The target is an NYN domain-containing protein from a Thermoleophilia bacterium.

Target sequence: MLLHVIIDGRNVMRSRWPNVGERELVEAVARWSAAHARTPIVAVVFDGTYEGDGPGMYEHDERTVVVATKGEIADDVIAREVEELRAELEPVIVATSDRELRARVEAHGAKVIGGGSFLQTVIPDTQRS

Starting binder sequence: DEEMKRILAEFAGYLKDFDSVILVDDEGDDDPGTPTVFIFVRARVNGKPVAELFEEKVSDEESLNAHLEKIREVVEKVKRLLEEERNQ

Predicted structure:
């Protein structure tokens, strides 16, 4: 049993002005995950593209994967992944400030951290500003 | 707040021999000024994972320390089980 952290990519990127870049977010999250022993396992979910490339799963490292959705919005992919993980009783935290997505994932027993709070953890303001 | 951050950093040190993650959410829809602290702790006892995700709304250093003491009780129980395992 490992902690899974699923990031609503565009929502989290927009939690700070100017917005955090796609690669900047993924690299920061991967560094954060790598600073821990075996957990968290991380997925960053984007609508449609990642770094200009089309839909797909992009393995950043052993604990961080990027999902660019195909034919679905990010929220639907996130909710489905949460439902699957929670059916196996795996602990899940979703990073998003979207209230509708929060309600959907909490209904399956996931916990939610706000996009800005999560971003402050992985990219503290002093590094960004 | 900075003292809360210091307390959590020390607790992360206490958990260094475990798989653990600490996150703080201050954006919830609940009372302003009452952030939620998430603490995940994992160990393996007799090949089986023992893991828990703790969640607590905390308003000040005293409530944070009270929450952490509950987690310490759980962690110390796991440590005793691991010691028993090594002595077999």
């Amino acid at each position: 049993m490992l902690l899974h952290v699923i990031i609503d990519g565009r929502n989290v990127m927009r939690s700070r002005w100017p917005n955090v870049g796609e690669r900047e977010l993924v690299e920061a999250v991967a560094r954060w995950s790598a600073a821990h022993a075996r957990t968290p396992i991380v997925a960053v979910v984007f609508d449609g593209t990642y770094e200009g490339d089309g839909p797909g799963m992009y393995e950043h490292d052993e604990r961080t994967v990027v999902v660019a959705t195909k034919g679905e919005i990010a929220d639907d992919v996130i909710a489905r992944e949460v439902e699957e993980l929670r059916a196996e009783l795996e602990p899940v935290i979703v990073a998003t400030s979207d209230r509708e997505l929060r309600a959907r994932v909490e209904a399956h027993g996931a916990k939610v951290i706000g996009g800005g709070s999560f971003l402050q953890t992985v990219i503290p303001d002093t590094q960004r500003s | 707040d900075e003292e809360m951050k210091r307390i959590l950093a020390e607790f992360a040190g206490y958990l260094k021999d475990f798989d653990s993650v600490i996150l703080v959410d201050d954006e919830g829809d609940d009372d302003p000024g009452t952030p939620t602290v998430f603490i995940f702790v994992r160990a393996r006892v007799n090949g089986k994972p023992v893991a828990e995700l703790f969640e607590e709304k905390v308003s000040d250093e005293e409530s944070l320390n009270a929450h952490l003491e509950k987690i310490r009780e759980v962690v110390e129980k796991v440590k005793r089980l691991l010691e028993e395992e090594r002595n077999q």

All structures and effects on binding described here come from computation, not from experiment.

Problem: Would dropping the binder variant Asp25Gln + Arg42Gly from the panel mean missing a better predicted binder?

Solution: No, predicted binding declines sharply. In the starting design, Asp25 on strand 1 forms a salt bridge with target Arg102 and hydrogen bonds to Ser117 and the Gly114 backbone. Arg42 on strand 2 bonds to the target's Met1 backbone. Removing the acid and the arginine's side chain plausibly undoes these links, but the variant cannot be placed reliably on the target.

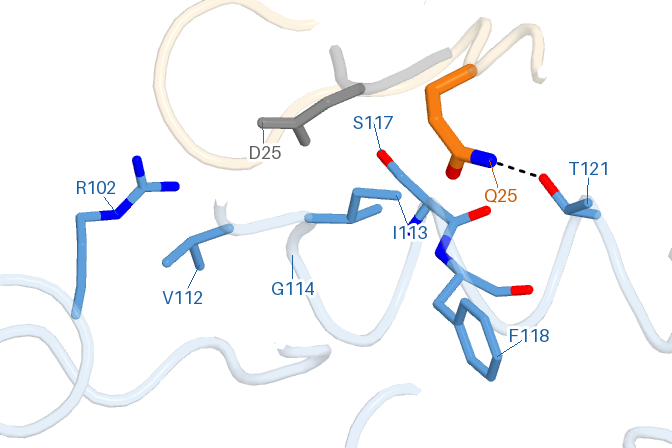
Asp25Gln, with the old side chain gray, the new one orange, and target residues including Arg102, Gly114 and Ser117 blue. Each close-up shows one of several predicted models, with close polar atoms joined by dashes; the discussion ignores those that don't recur across predictions.

Problem: What is Phe40Leu + Glu55Val likely to do to binding?

Solution: It is predicted to diminish it greatly. Phe40 on strand 2 rests against target Leu2, Leu3, Thr39 and Pro91, while Glu55 on strand 3 pairs with target Lys111. Leucine may cover that largely hydrophobic patch poorly, though no dependable model of the complex emerges to show it.

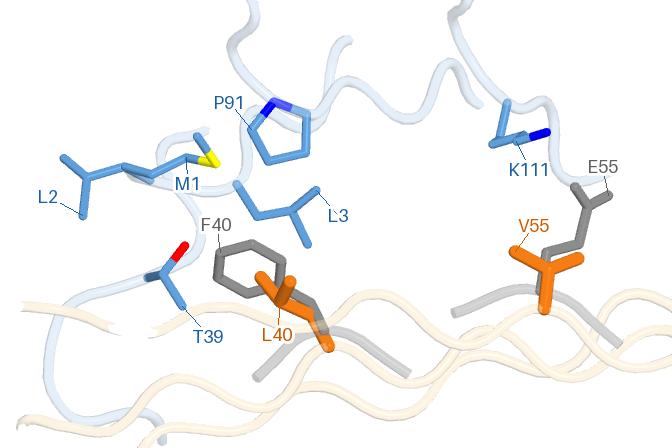
Phe40Leu + Glu55Val near target Leu2, Leu3, Thr39, Pro91 and Lys111.

Problem: Would ordering Asp19Glu + Phe38Tyr give a better predicted binder?

Solution: Yes, and it becomes the current lead. On strand 1, the longer Glu19 keeps target Arg38 and also reaches Ala37. On strand 2, Tyr38 preserves the ring's packing against target Ile93 and Lys111 and adds a hydrogen bond to the Val112 backbone, presumably through its hydroxyl. Either gain could be responsible, even as binder Asp25 loses its bond to target Ser117.

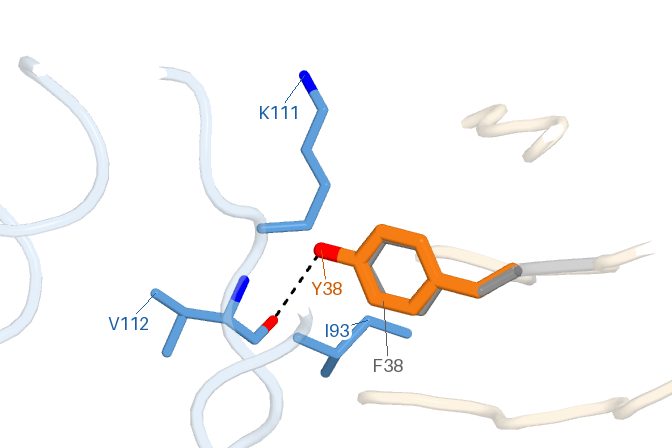
Phe38Tyr beside target Ile93, Lys111 and Val112.

Problem: If Ala51Val + Glu55Trp is left out, is a better predicted binder lost?

Solution: No, it is modelled to bind about as well as the current lead, which stays. Position 51 on strand 3 touches target Met1 with either side chain. Trp55 still lies against target Lys111 but cannot form the salt bridge, suggesting that this charge pair is dispensable.

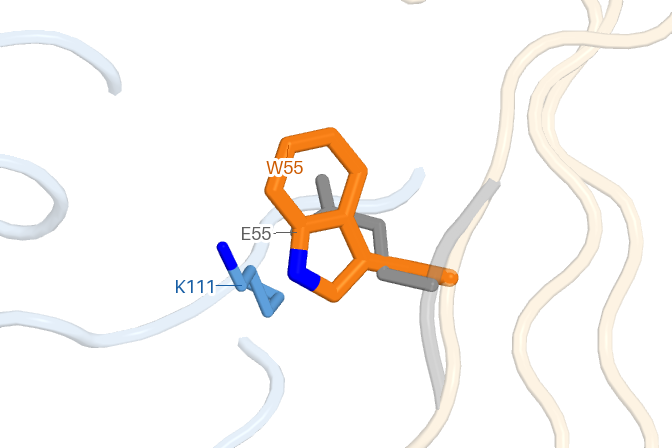
Glu55Trp beside target Lys111.

Problem: How is Pro35Val + Leu82Gln likely to affect binding?

Solution: It is predicted to enhance it, and both mutations join Glu19 and Tyr38 in the current lead. Neither position 35 on strand 2 nor position 82 on helix 2 makes lasting contact with the target, before or after. Binder Asp25 regains its bond to target Ser117, but direct contacts do not explain the gain. An effect on the binder's own fold is possible.

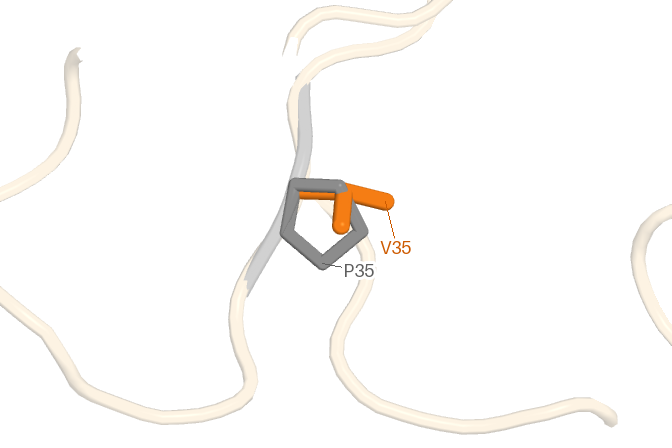
Pro35Val, with no target residue near enough to be drawn.

Problem: Would ordering Arg42Lys + Leu53Glu improve on the current lead's predicted binding?

Solution: No, it is predicted to be a far worse binder. Lys42 keeps the bond to the target's Met1 backbone but loses Leu2. On strand 3, Leu53 touches target Pro91 and Ile93, whereas Glu53 retains only Pro91. Binder Phe40 also loses target Leu2. Putting a charge against this nonpolar surface may account for part of the decline.

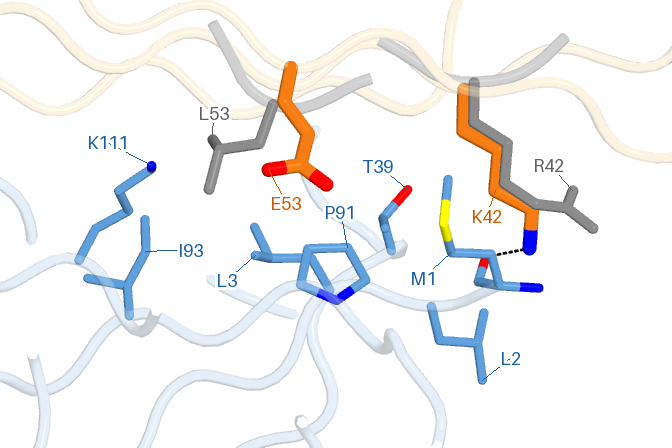
Arg42Lys + Leu53Glu near target Met1, Leu2, Pro91 and Ile93.

Problem: Would skipping Ser20His + Gly28Trp mean missing a better predicted binder?

Solution: No, computed binding is about the same, so neither mutation is kept. Position 20 on strand 1 only grazes target His36 either way. Loop residue Gly28 scarcely reaches target Arg102, while Trp28 bonds to the target's Thr96 backbone and spreads over Ser97, Asp98, Arg99, Arg102, Val112 and Ile113. The added contact brings no clear benefit, perhaps because much of that surface is polar.

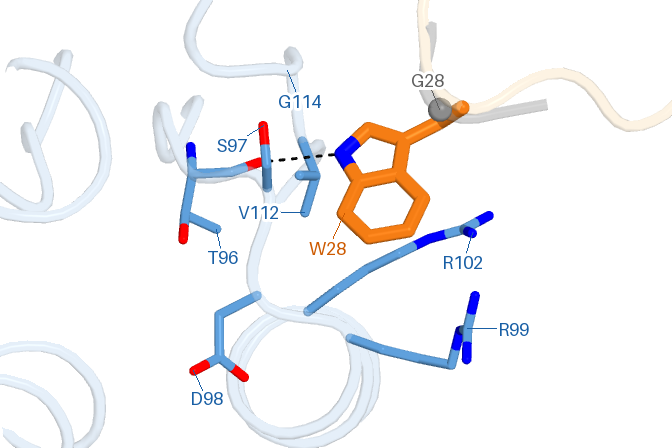
Gly28Trp among target Thr96, Ser97, Asp98, Arg99 and Arg102.

Problem: What is Glu19Val + Tyr38Lys likely to do to binding?

Solution: It is predicted to weaken it greatly. Val19 trades target Arg38 for Thr39. Lys38 still bonds to the target's Val112 backbone, but gives up packing on Ile93 and Val112 and brings a positive charge next to Lys111. The hydrogen bond seems insufficient without the ring, although Val19 may share the blame.

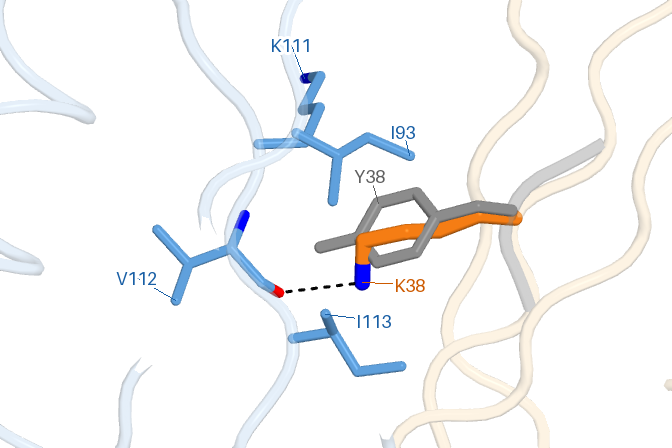
Tyr38Lys beside target Ile93, Lys111 and Val112.

Problem: Would ordering Glu19Phe + Phe40Ile give a better predicted binder?

Solution: No, a much worse one is expected. Phe19 keeps target Arg38 but loses Ala37. Ile40 holds only target Leu3, letting go of Leu2, Thr39 and Pro91, and binder Leu23 loses target Trp32. A compact, branched side chain apparently cannot span the patch that phenylalanine covers.

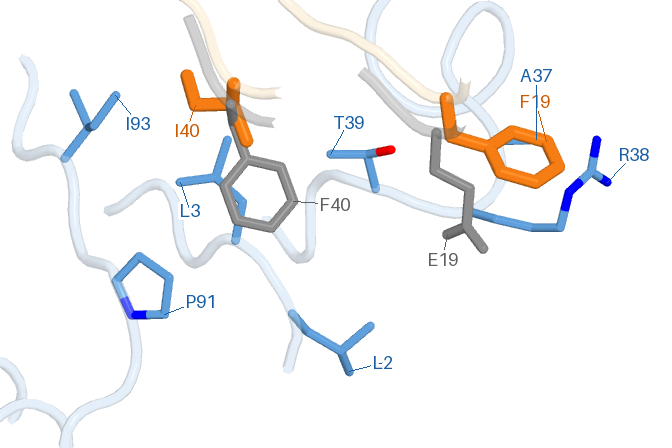
Glu19Phe + Phe40Ile near target Leu2, Leu3, Ala37, Arg38, Thr39 and Pro91.

Problem: Would dropping Glu19Val + Leu23Phe sacrifice a better predicted binder?

Solution: No, predicted binding declines. Val19 again exchanges target Arg38 for Thr39. Leu23 on strand 1 nestles among target Trp32, Ile93, Ile113 and Thr121, and Phe23 adds Leu3 and Phe118. Yet binder Val21 loses target Thr39, and binder Asp25 its bond to Ser117. The ring may crowd the site, though its effect cannot be separated from that of Val19.

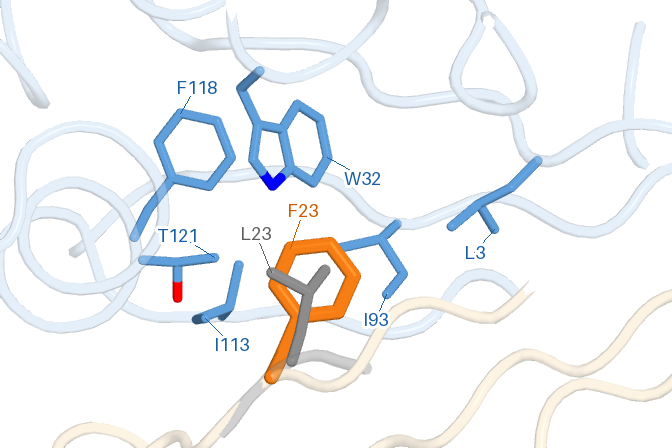
Leu23Phe among target Leu3, Trp32, Ile93, Ile113, Phe118 and Thr121.

Problem: How is binding likely to respond to Phe40Trp + Arg42Gln?

Solution: It is predicted to weaken. Trp40 keeps phenylalanine's partners and adds target Met1, while binder Ala51 loses that same residue. Gln42 forfeits the bond to the target's Met1 backbone and the contact with Leu2. Both the bulkier ring and the shorter side chain could unsettle the fit around the start of the target chain.

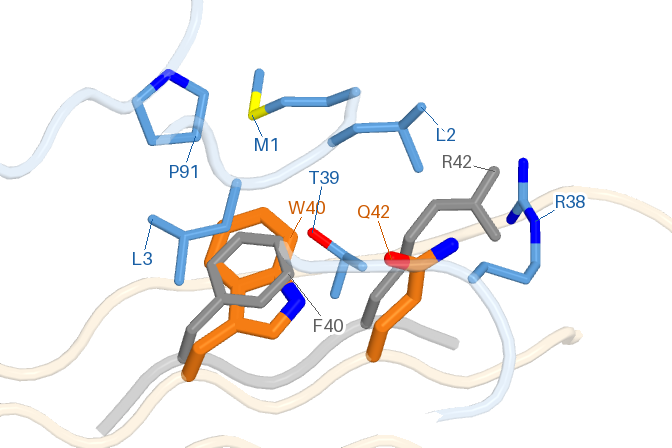
Phe40Trp + Arg42Gln near target Met1, Leu2, Leu3 and Arg38.

Problem: Would ordering Phe40Met + Glu55Lys give a better predicted binder?

Solution: No, it is computed to be far worse. Met40 retains target Leu3 and Pro91 but loses Leu2 and Thr39. Lys55 replaces the salt bridge with a like charge that hardly meets target Lys111. Since the Trp55 variant tolerates losing that bridge, thinner packing at position 40 or charge repulsion is the likelier cause.

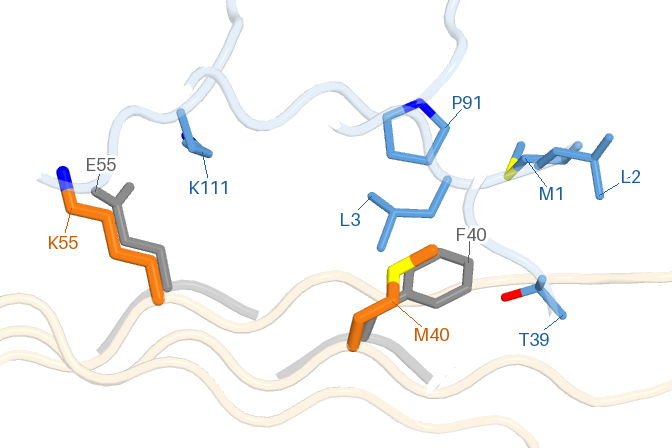
Phe40Met + Glu55Lys near target Leu2, Leu3, Thr39, Pro91 and Lys111.

Problem: If Glu27Val + Phe40Trp is left out, is a better predicted binder lost?

Solution: No, modelled binding falls. Loop residue Glu27 hydrogen bonds to target Ser97, Ser117 and the Gly116 and Ser117 backbone, whereas Val27 merely touches Gly114. Trp40 again reaches target Met1 as binder Ala51 loses it, and binder Leu53 loses target Pro91. This recurring pattern suggests that tryptophan displaces its neighbors.

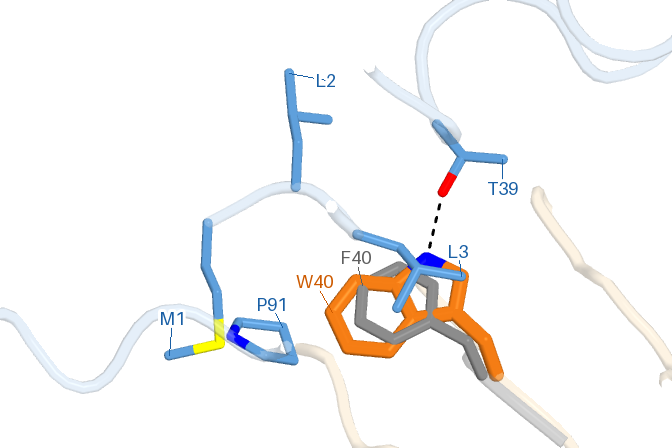
Phe40Trp beside target Met1, Leu2, Leu3, Thr39 and Pro91.

Problem: What is Ser20His + Glu27Asn likely to do to binding?

Solution: Little or nothing is predicted, and the current lead stays. His20 still only brushes target His36. Asn27 gives up all of glutamate's steady contacts, and binder Asp26 loses a bond to target Ser117. The contacts do not explain the tie, but it suggests that Glu27's hydrogen bonds contribute less than appearances imply.

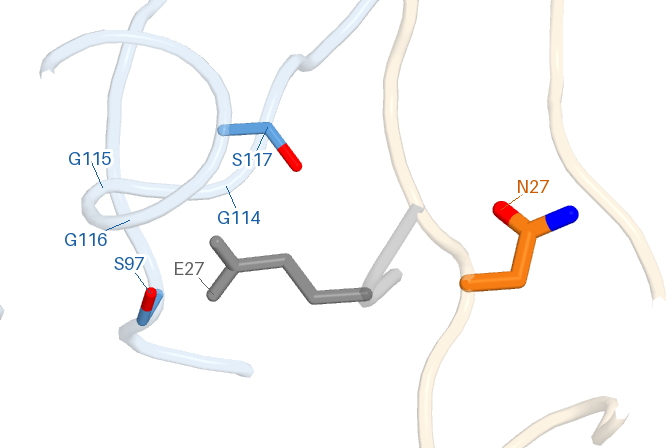
Glu27Asn near target Ser97, Gly116 and Ser117.

Problem: Would ordering Leu23Phe + Asp30Glu improve on the current lead's predicted binding?

Solution: No, it is expected to bind worse. Phe23 again adds target Leu3 and Phe118, and binder Glu19 even gains a salt bridge with target Arg38. Loop position 30 has no lasting target contact with either acid. Phe23 is therefore the likelier culprit, consistent with a site already well filled by leucine.

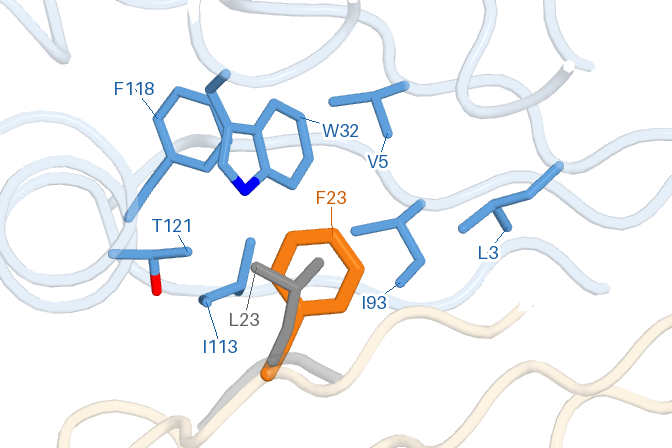
Leu23Phe among target Leu3, Trp32, Ile93, Ile113 and Phe118.

Problem: Would dropping Ser20Glu + Glu27Tyr mean missing a better predicted binder?

Solution: No, predicted binding declines steeply, and no trustworthy bound arrangement is found. Glu20 puts a charge where serine skims target His36, and Tyr27 puts a ring where glutamate meets target Ser97, Gly116 and Ser117. Because the Asn27 variant tolerates losing those bonds, tyrosine's bulk or the new charge is the more plausible cause.

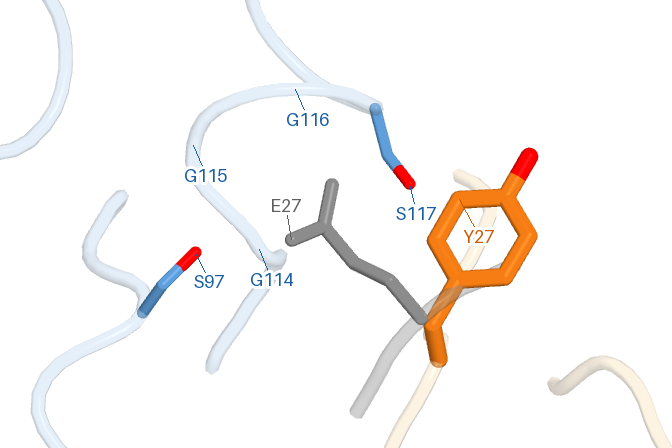
Glu27Tyr, laid onto the earlier design's pose, near target Ser97, Gly116 and Ser117.

The best design overall carries Asp19Glu + Pro35Val + Phe38Tyr + Leu82Gln. It has a confidently modelled interface and is predicted to bind better than the starting design.

Final binder sequence: DEEMKRILAEFAGYLKDFESVILVDDEGDDDPGTVTVYIFVRARVNGKPVAELFEEKVSDEESLNAHLEKIREVVEKVKRLQEEERNQ

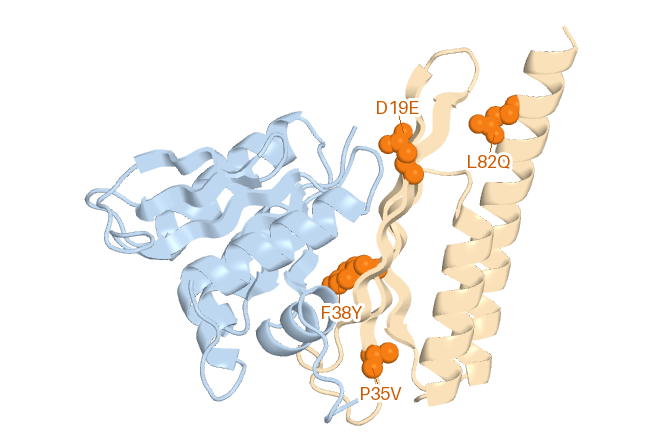
The final complex, with the target pale blue, the binder pale orange and the side chains that differ from the start as orange spheres.

The predictions favor closely fitted nonpolar side chains on the binder's strands, though mutations come in pairs and individual roles are inferred. Binder Val21 and Leu23 cover the surface around target Trp32, Phe40 spans target Leu2, Leu3, Thr39 and Pro91, and Leu53 meets target Pro91 and Ile93. Binder position 38 suits a ring that can also hydrogen bond to the target's Val112 backbone.

Around this core, the predictions favor keeping Glu19 by target Ala37 and Arg38, Asp25 by target Arg102, and Arg42 by the target's Met1 backbone, along with Val35 and Gln82 away from the interface. Glu27's hydrogen bonds and Glu55's salt bridge appear more expendable. The changes to avoid are phenylalanine at 23, smaller or larger side chains at 40, an acid at 53, lysine facing target Lys111, and possibly an acid at 20 or a ring at 27.